# Nanobody mutants against elongation factor P

The target was elongation factor P from *Mycoplasmoides gallisepticum*.

Target sequence: MASIIHAKDLRSGHTFTLDGKIYLVIENSFNKTAMREGIVKCKVKNLRTGSITTEVLTGMKLEQANIEKVKMSFVYQDQNSFVFMNNETYEQIEVPAKLLEYEKNFITENTEALIMRYEDEILGVNLPDQVVIEIDYAEDAVQGNSVNNALKKATLVTGYVIEVPQFIKSKEKVIVSTVDGKYVSRAN

Starting nanobody (both chains numbered sequentially): QLQLVESGGGLVQAGGSMRLSCAASRNFNIGAMGWHRQAPGKQRELVAKILVEYTTYADSVKGRFTISRDNTKNTVYLQMNSLKVEDTAVYYCAASLWGKDELYWGQGTQVTVSS

Predicted complex (target, then binder):
Amino acid sequence: MASIIHAKDLRSGHTFTLDGKIYLVIENSFNKTAMREGIVKCKVKNLRTGSITTEVLTGMKLEQANIEKVKMSFVYQDQNSFVFMNNETYEQIEVPAKLLEYEKNFITENTEALIMRYEDEILGVNLPDQVVIEIDYAEDAVQGNSVNNALKKATLVTGYVIEVPQFIKSKEKVIVSTVDGKYVSRAN
Amino acid sequence: QLQLVESGGGLVQAGGSMRLSCAASRNFNIGAMGWHRQAPGKQRELVAKILVEYTTYADSVKGRFTISRDNTKNTVYLQMNSLKVEDTAVYYCAASLWGKDELYWGQGTQVTVSS
């Protein structure tokens, strides 16, 4: 039995269904005026499409969505899926590669992630904010020190291209932010 | 119902080696298989597990133990080298069916490492 939540009570991280869609609340801009009626505007993410919109939900009663998040480790990729395994139960889940267009750039051997499910539907994964990934190929350093602050391109073993400092070499491990996809530091 | 039968346990001197085997019932689509252990007074802990050819080891056994699997026999093995007294425990085989979240356990086999 799904719980009912009043829109004014929505907070970041809450999830609800509306018109067959599953929304994650990013931000609730509830504003109560001296006129006693607050306007509820929520910045929300559609969990099936990834679209972010602002919805006016004033006065609505909404059905909460129970999103299960299960910690699993990446095992391998086949043609169309990323296979994760729960280390405690040995459950294997195939996540369609199409759900991981961004995340695939940061998934390597033994990457841990939270698998998000609504009922039996897999919605995607949440990655750690930072991951350690090996550089497959880095451009040669620019000769001399005349461009000490210039960045160069490097390709991760996942195929993702990032910009790195000139001193980074091929086959070196680096820390990359999964939040914005940028180089953070060398991995020690 | 899926059944797991361990064998190969026993008494061994520190520094020695031992190989455990676990045979699963035929005609099941076995997913992951693994070994766990429970020392006296301790909680059961993962030792090693395998899915297809991909393996995971507990830090305490990494480099000393090797898990492997014979696909034709539905059998998982644990090769234990450089055994230490602290490896003394009951070792349990575990397995799951492919795509299922049901975890099946064997009866356990005692491994005792003497100094």

All structures and binding outcomes here were computed, and none was tested by experiment.

## 1. S96M

Once S96M was introduced, the nanobody became a weaker binder in the prediction. The edit replaced a small hydroxyl side chain in CDR3 with a long, nonpolar one. Neither sequence could be placed reliably on the target, so no contacts explained the loss. The starting design remained the parent sequence.

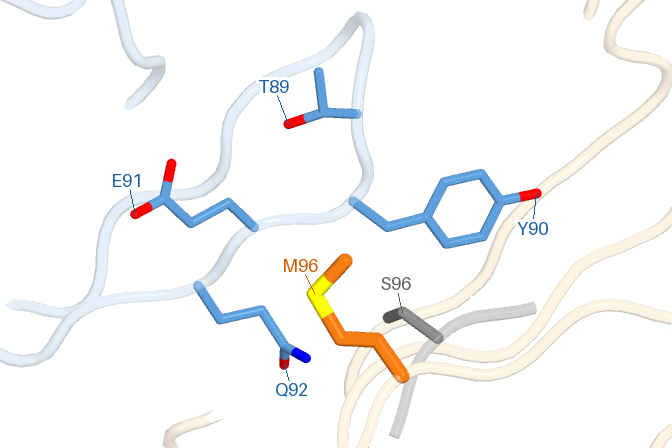
S96M near target Thr89, Tyr90, Glu91 and Gln92, with the old side chain in gray, the new one in orange and target residues in blue. The close-ups each come from a single predicted structure, whose polar contacts are dashed; the description keeps to bonds found in a majority of the models.

## 2. V52K+T56S

When V52K+T56S was introduced into the parent sequence, predicted binding improved. The nanobody now settled into a defined position, with both CDR2 edits at the interface. Lys52 lay against target Tyr76, plausibly through its long hydrocarbon stem, and Ser56 hydrogen-bonded to target Asn110. Their contributions could not be separated, and both were carried forward.

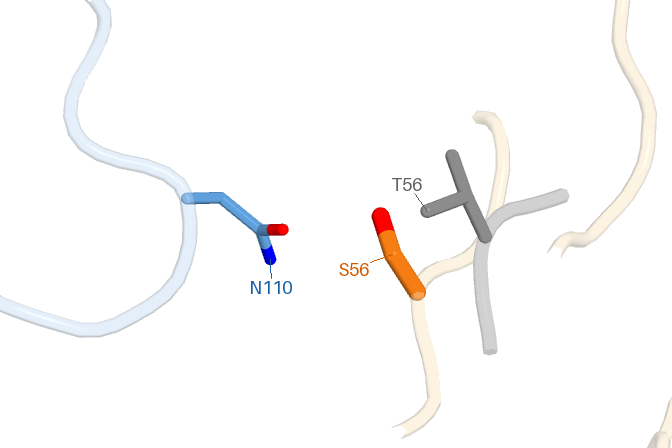
T56S beside target Asn110.

## 3. Y54H

Set against the parent sequence, the Y54H mutant was predicted to bind more weakly. Tyr54 in CDR2 had rested on target Tyr76, whereas the mutant had no dependable placement. The smaller, more polar ring may have offered too little packing for the interface as it then stood. Tyr54 was retained.

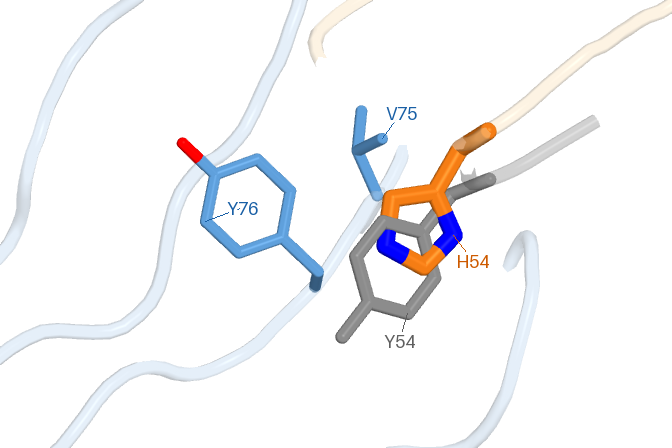
Y54H beside target Val75 and Tyr76.

## 4. G31A+K52L

With G31A+K52L in place, modelled binding probably fell. Ala31 in CDR1 only grazed target Gln92, as glycine had, and Leu52 kept the packing on target Tyr76. Elsewhere, binder Leu46 and Tyr54 gained contacts with target Tyr90 and Glu109, while Leu51 and Ser56 lost theirs with target Gln92 and Asn110. Neither edit was clearly responsible, and neither was kept.

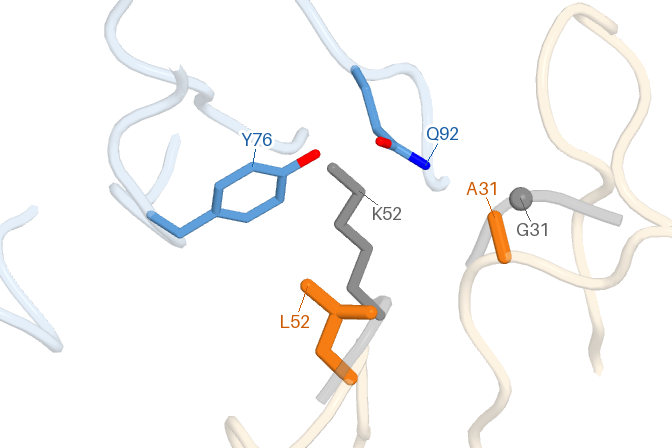
K52L and G31A with target Tyr76 and Gln92.

## 5. S56D

Relative to the parent sequence, S56D was expected to bind about the same. Asp56 gave up serine's hydrogen bond to target Asn110, and other contacts were traded, with binder Tyr54 moving from target Tyr76 to Met85. That hydrogen bond therefore seemed dispensable. The parent sequence was unchanged.

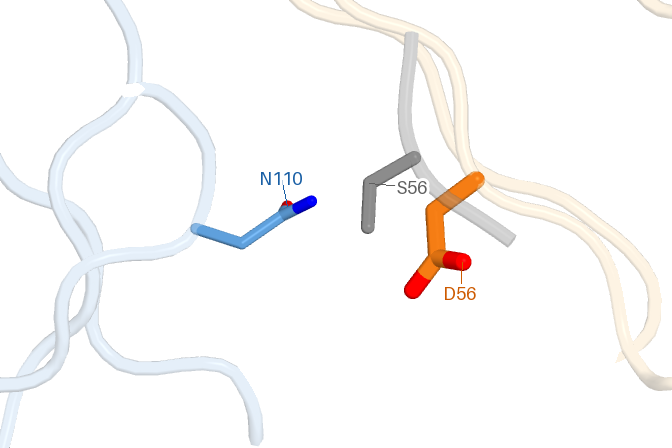
S56D near target Asn110.

## 6. G31T+A94L

Once G31T+A94L was introduced, the nanobody became a weaker predicted binder. Gly31 had sat at the edge of target Gln92, and Ala94 in CDR3 had packed against target Tyr90. With both residues enlarged, no reliable complex emerged to show which edit did the harm. The pair was dropped.

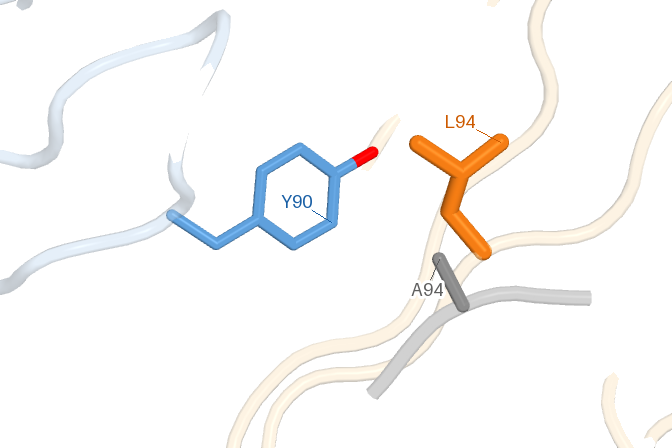
A94L beside target Tyr90.

## 7. A95M+D101R

When A95M+D101R was introduced into CDR3, computed binding improved. Asp101 had held its negative charge close to target Glu91. Arg101 instead packed against that glutamate and formed salt bridges with it and target Asp120, despite the nearby target Arg117.

Met95 made no lasting contact, and Ser56 lost its hydrogen bond to target Asn110. Charge reversal was the likelier explanation, although this mutant did not isolate it. Both edits joined the parent sequence.

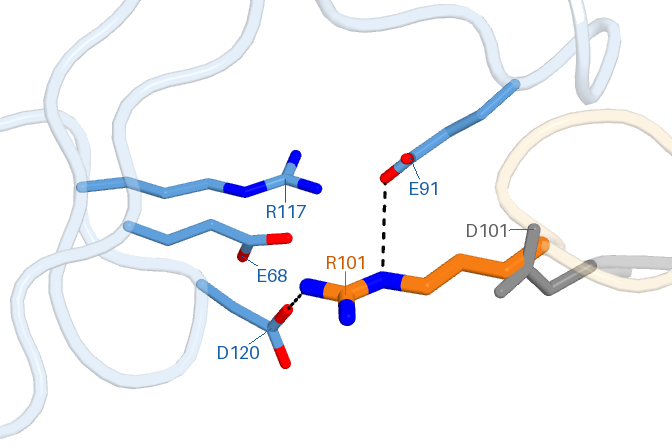
D101R among target Glu68, Glu91, Arg117 and Asp120.

## 8. Y54H

The Y54H mutant and the new parent sequence were predicted to bind about equally. Tyr54 had covered target Val75 and Tyr76, while His54 reached only Tyr76. Some other contacts were lost, but binder Lys49 gained a hydrogen bond to target Ser73, as did Ser56 and the Tyr57 backbone to target Asn110. The improved interface may have absorbed an edit that had hurt earlier. Tyr54 stayed.

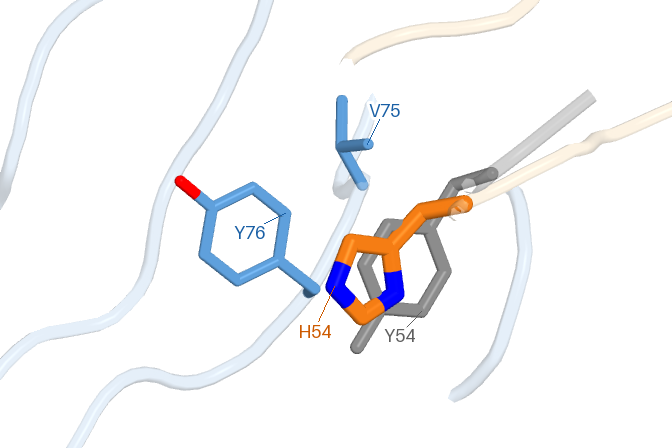
Y54H with target Val75 and Tyr76.

## 9. K52V+R101D

With K52V+R101D in place, predicted binding fell. Both edits restored starting residues. The short Val52 no longer held target Tyr76, and Asp101 lost the salt bridges to target Glu91 and Asp120, merely brushing Thr89. Binder Ser96 also lost its hydrogen bonds to target Tyr90 and Gln92. Either edit could have contributed, and both were discarded.

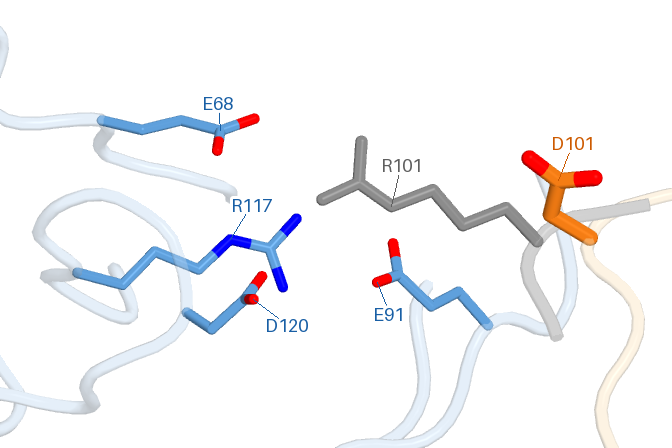
R101D among target Glu68, Glu91, Arg117 and Asp120.

## 10. K52L+R101D

Relative to the parent sequence, K52L+R101D was expected to bind worse. Leu52 preserved the packing on target Tyr76, but Asp101 found no stable partner and binder Ser96 again lost its hydrogen bonds. This suggested that an acid at position 101 was costly beside the target's acidic patch. The mutant was not adopted.

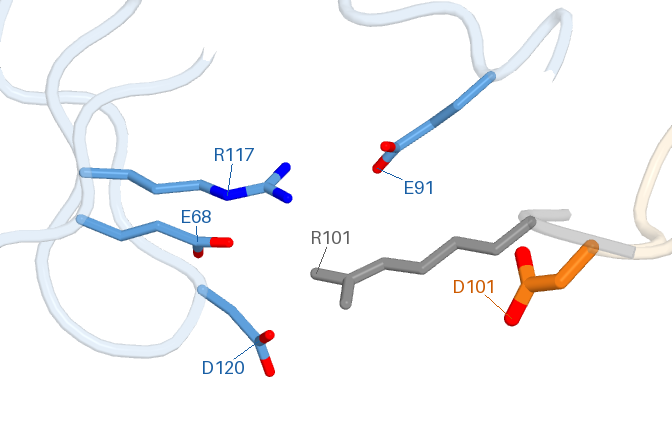
R101D near target Glu68, Glu91, Arg117 and Asp120.

## 11. K52L+R101N

Once K52L+R101N was introduced, the modelled nanobody bound neither more tightly nor more weakly. Asn101 only skimmed target Thr89 and Glu91, so the contacts did not explain why losing the salt bridges cost so little. This mutant differed from the previous one only by an amide in place of an acid, suggesting that avoiding negative charge mattered in itself. The parent sequence stood.

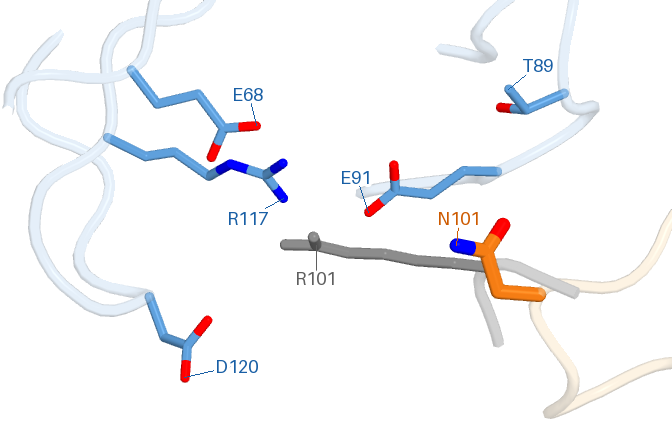
R101N among target Glu68, Thr89, Glu91, Arg117 and Asp120.

## 12. S56L+R101N

When S56L+R101N was introduced, predicted binding was greatly weakened. Ser56 had lightly touched target Asn110 and Arg101 had bridged to the acidic patch, but the mutant could not be positioned with confidence. Since Asn101 had been tolerated alongside Leu52, suspicion fell on the bulky, nonpolar Leu56 or on the combination. Neither edit was kept.

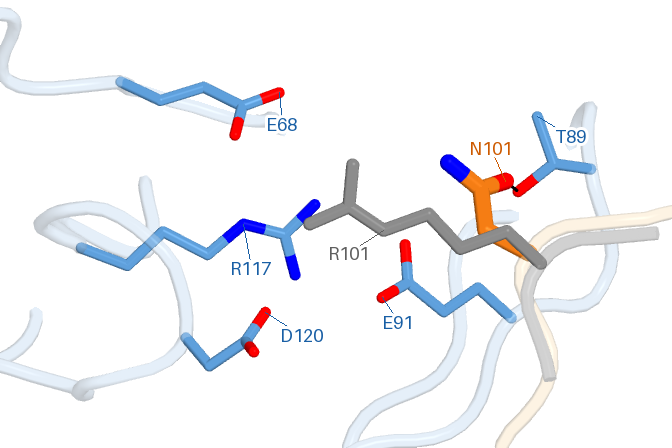
R101N near target Glu68, Thr89, Glu91, Arg117 and Asp120.

## 13. G34M+Y54L

Compared with the parent sequence, the G34M+Y54L mutant was predicted to bind far more weakly, and it had no well-defined binding mode. Gly34 in CDR1 had lain just within reach of target Tyr90, where methionine may have been too large. Leu54 lacked the aromatic ring that had covered target Val75 and Tyr76. The effects could not be separated, and both edits were dropped.

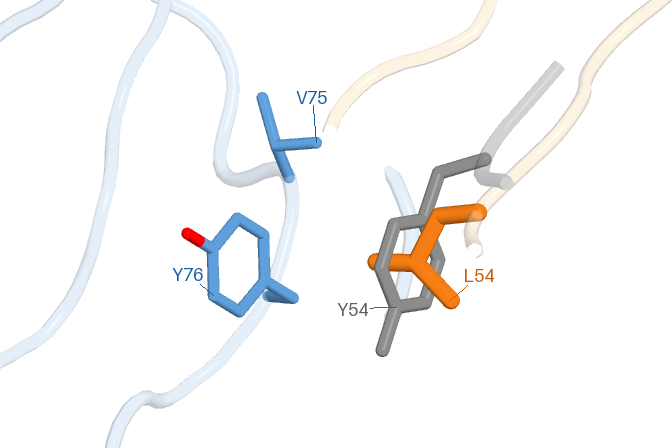
Y54L beside target Val75 and Tyr76.

## 14. L103H

With L103H in place, computed binding rose. Leu103 in CDR3 had contacted target Thr89 and Tyr90. His103 kept only the Thr89 contact, while binder Ala32 gained packing on target Gln92. A polar ring may have suited the target loop carrying Glu88 and Thr89 better than leucine did. The edit was carried forward.

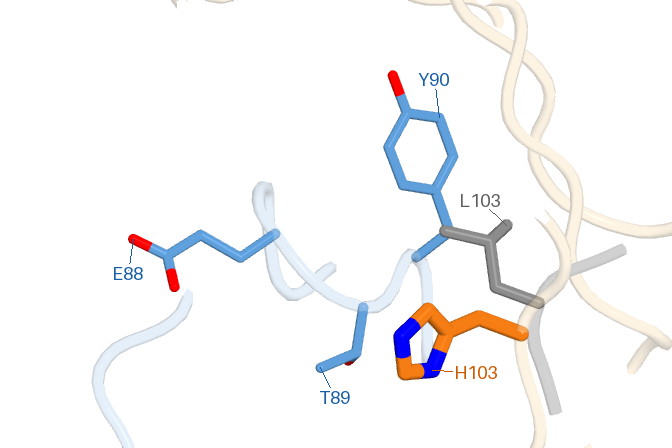
L103H beside target Glu88, Thr89 and Tyr90.

## 15. R101H

Relative to the parent sequence, R101H was predicted to bind worse. Arg101 by now formed salt bridges with target Glu68, Glu91 and Asp120. His101 touched target Thr89 and hydrogen-bonded to Glu91, but a shorter, mostly neutral side chain presumably could not engage the whole patch. Binder Ala32 and Trp98 also came away from target Gln92. Arg101 was retained.

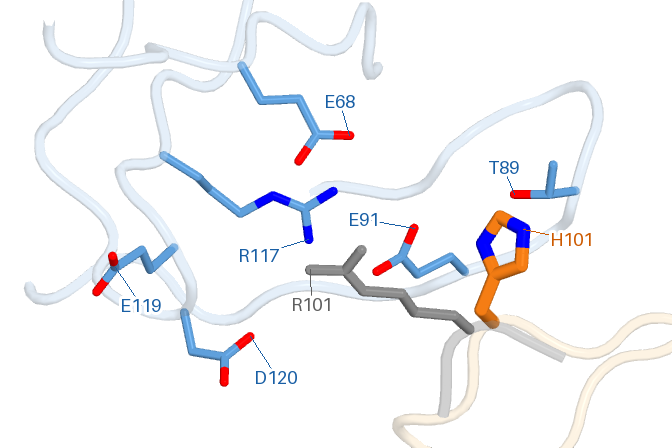
R101H among target Glu68, Thr89, Glu91, Arg117, Glu119 and Asp120.

## 16. G34I+K100R

Once G34I+K100R was introduced, the nanobody became a weaker binder in the model. Arg100 in CDR3, like the lysine before it, hardly reached target Glu91. Ile34 packed against target Tyr90 more fully than glycine had, but binder Ala32 lost its packing on target Met85, Tyr90 and Gln92. Bulk at position 34 may have displaced Ala32, outweighing the contacts gained elsewhere. The pair was discarded.

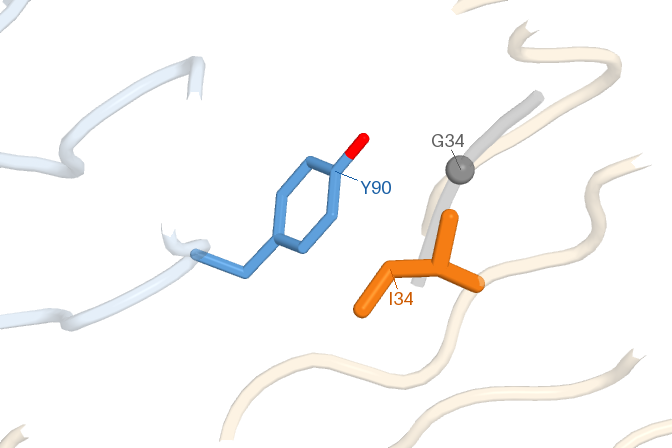
G34I beside target Tyr90.

## 17. G31N+W98F

When G31N+W98F was introduced, predicted binding weakened. Asn31 gained a hydrogen bond to target Gln92, but the smaller Phe98 in CDR3 lost tryptophan's packing on that same residue. Binder Ala32 also parted from target Met85 and Gln92, and Tyr54 from target Val75. The new polar contacts apparently did not repay the lost packing, and neither edit was kept.

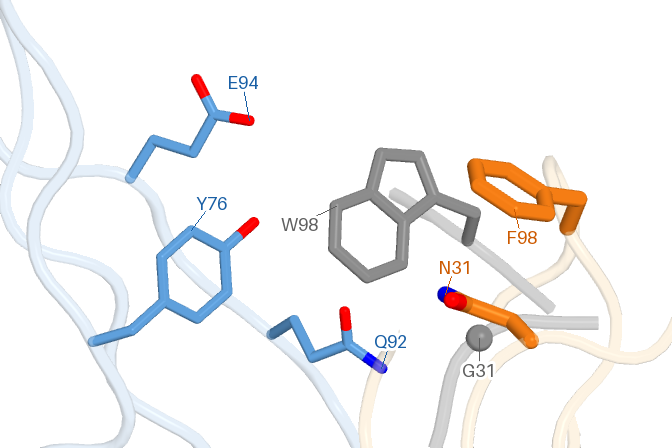
W98F and G31N with target Tyr76, Gln92 and Glu94.

## 18. A94L

Against the parent sequence, the A94L mutant was predicted to bind slightly more tightly. Leu94 packed on target Tyr90 as alanine had, plausibly covering more of the ring. Binder Leu51 gained contact with target Met85, while Ala32 and Leu46 lost theirs with target Gln92 and Asn87. The loss in mutant 6 may thus have reflected G31T or the different parent sequence. A94L was carried forward.

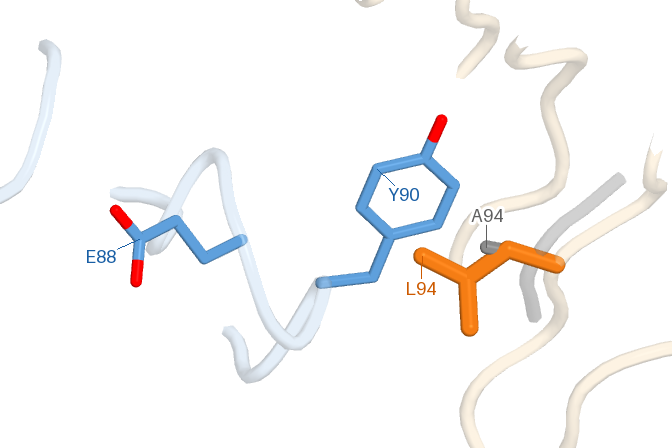
A94L near target Glu88 and Tyr90.

## 19. S96Q

With S96Q in place, modelled binding fell sharply. Ser96 had packed against target Tyr90 and hydrogen-bonded to its backbone and to target Gln92. Gln96 still touched Tyr90 but bonded to the backbone of target Glu91 instead, and binder Arg101 and His103 lost their packing on target Glu91 and Thr89. Together with S96M, this suggested that long side chains fitted poorly here. Ser96 stayed.

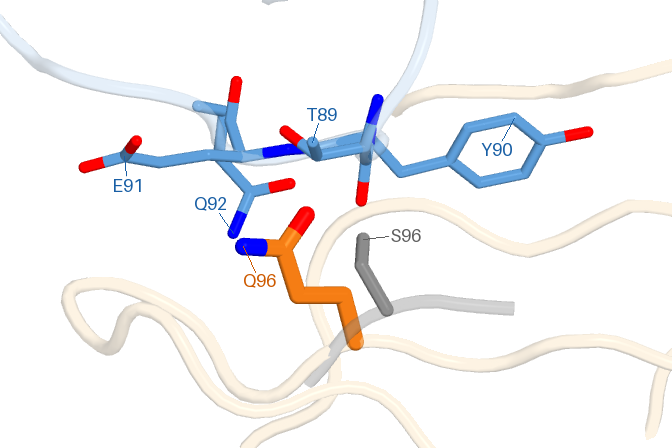
S96Q beside target Thr89, Tyr90, Glu91 and Gln92.

## Final design

The best design carried V52K+T56S+A94L+A95M+D101R+L103H. It was predicted to bind far better than the starting nanobody, with moderate confidence in the modelled interface.

Final sequence: QLQLVESGGGLVQAGGSMRLSCAASRNFNIGAMGWHRQAPGKQRELVAKILKEYTSYADSVKGRFTISRDNTKNTVYLQMNSLKVEDTAVYYCLMSLWGKREHYWGQGTQVTVSS

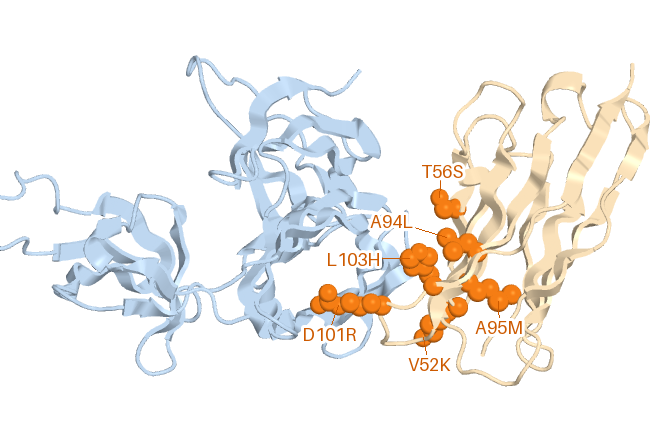
The final complex, with the target in pale blue, the binder in pale orange and side chains that differ from the start as orange spheres.

## What the predictions favored

The predictions favored nonpolar and aromatic packing around two target tyrosines. Target Tyr90 was surrounded by binder Ala32, Leu94, Ser96 and framework His36, which also hydrogen-bonded to it. Target Tyr76 was covered by Leu51, Lys52 and Tyr54 from CDR2, with tyrosine the most dependable residue tried at position 54. Binder Ala32, Lys49 and Leu51 also packed on target Met85.

In CDR3, the models preferred a small hydrogen-bonding serine at 96, histidine over leucine at 103, and arginine at 101 facing target Glu68, Glu91 and Asp120, although asparagine was tolerated there in one pairing.

The clearest things to avoid were an acid at binder position 101 and a long side chain at 96. Larger residues at 31 and 34, leucine at 54 or 56, and phenylalanine at 98 also accompanied weaker predicted binding, but each was tested only alongside another edit.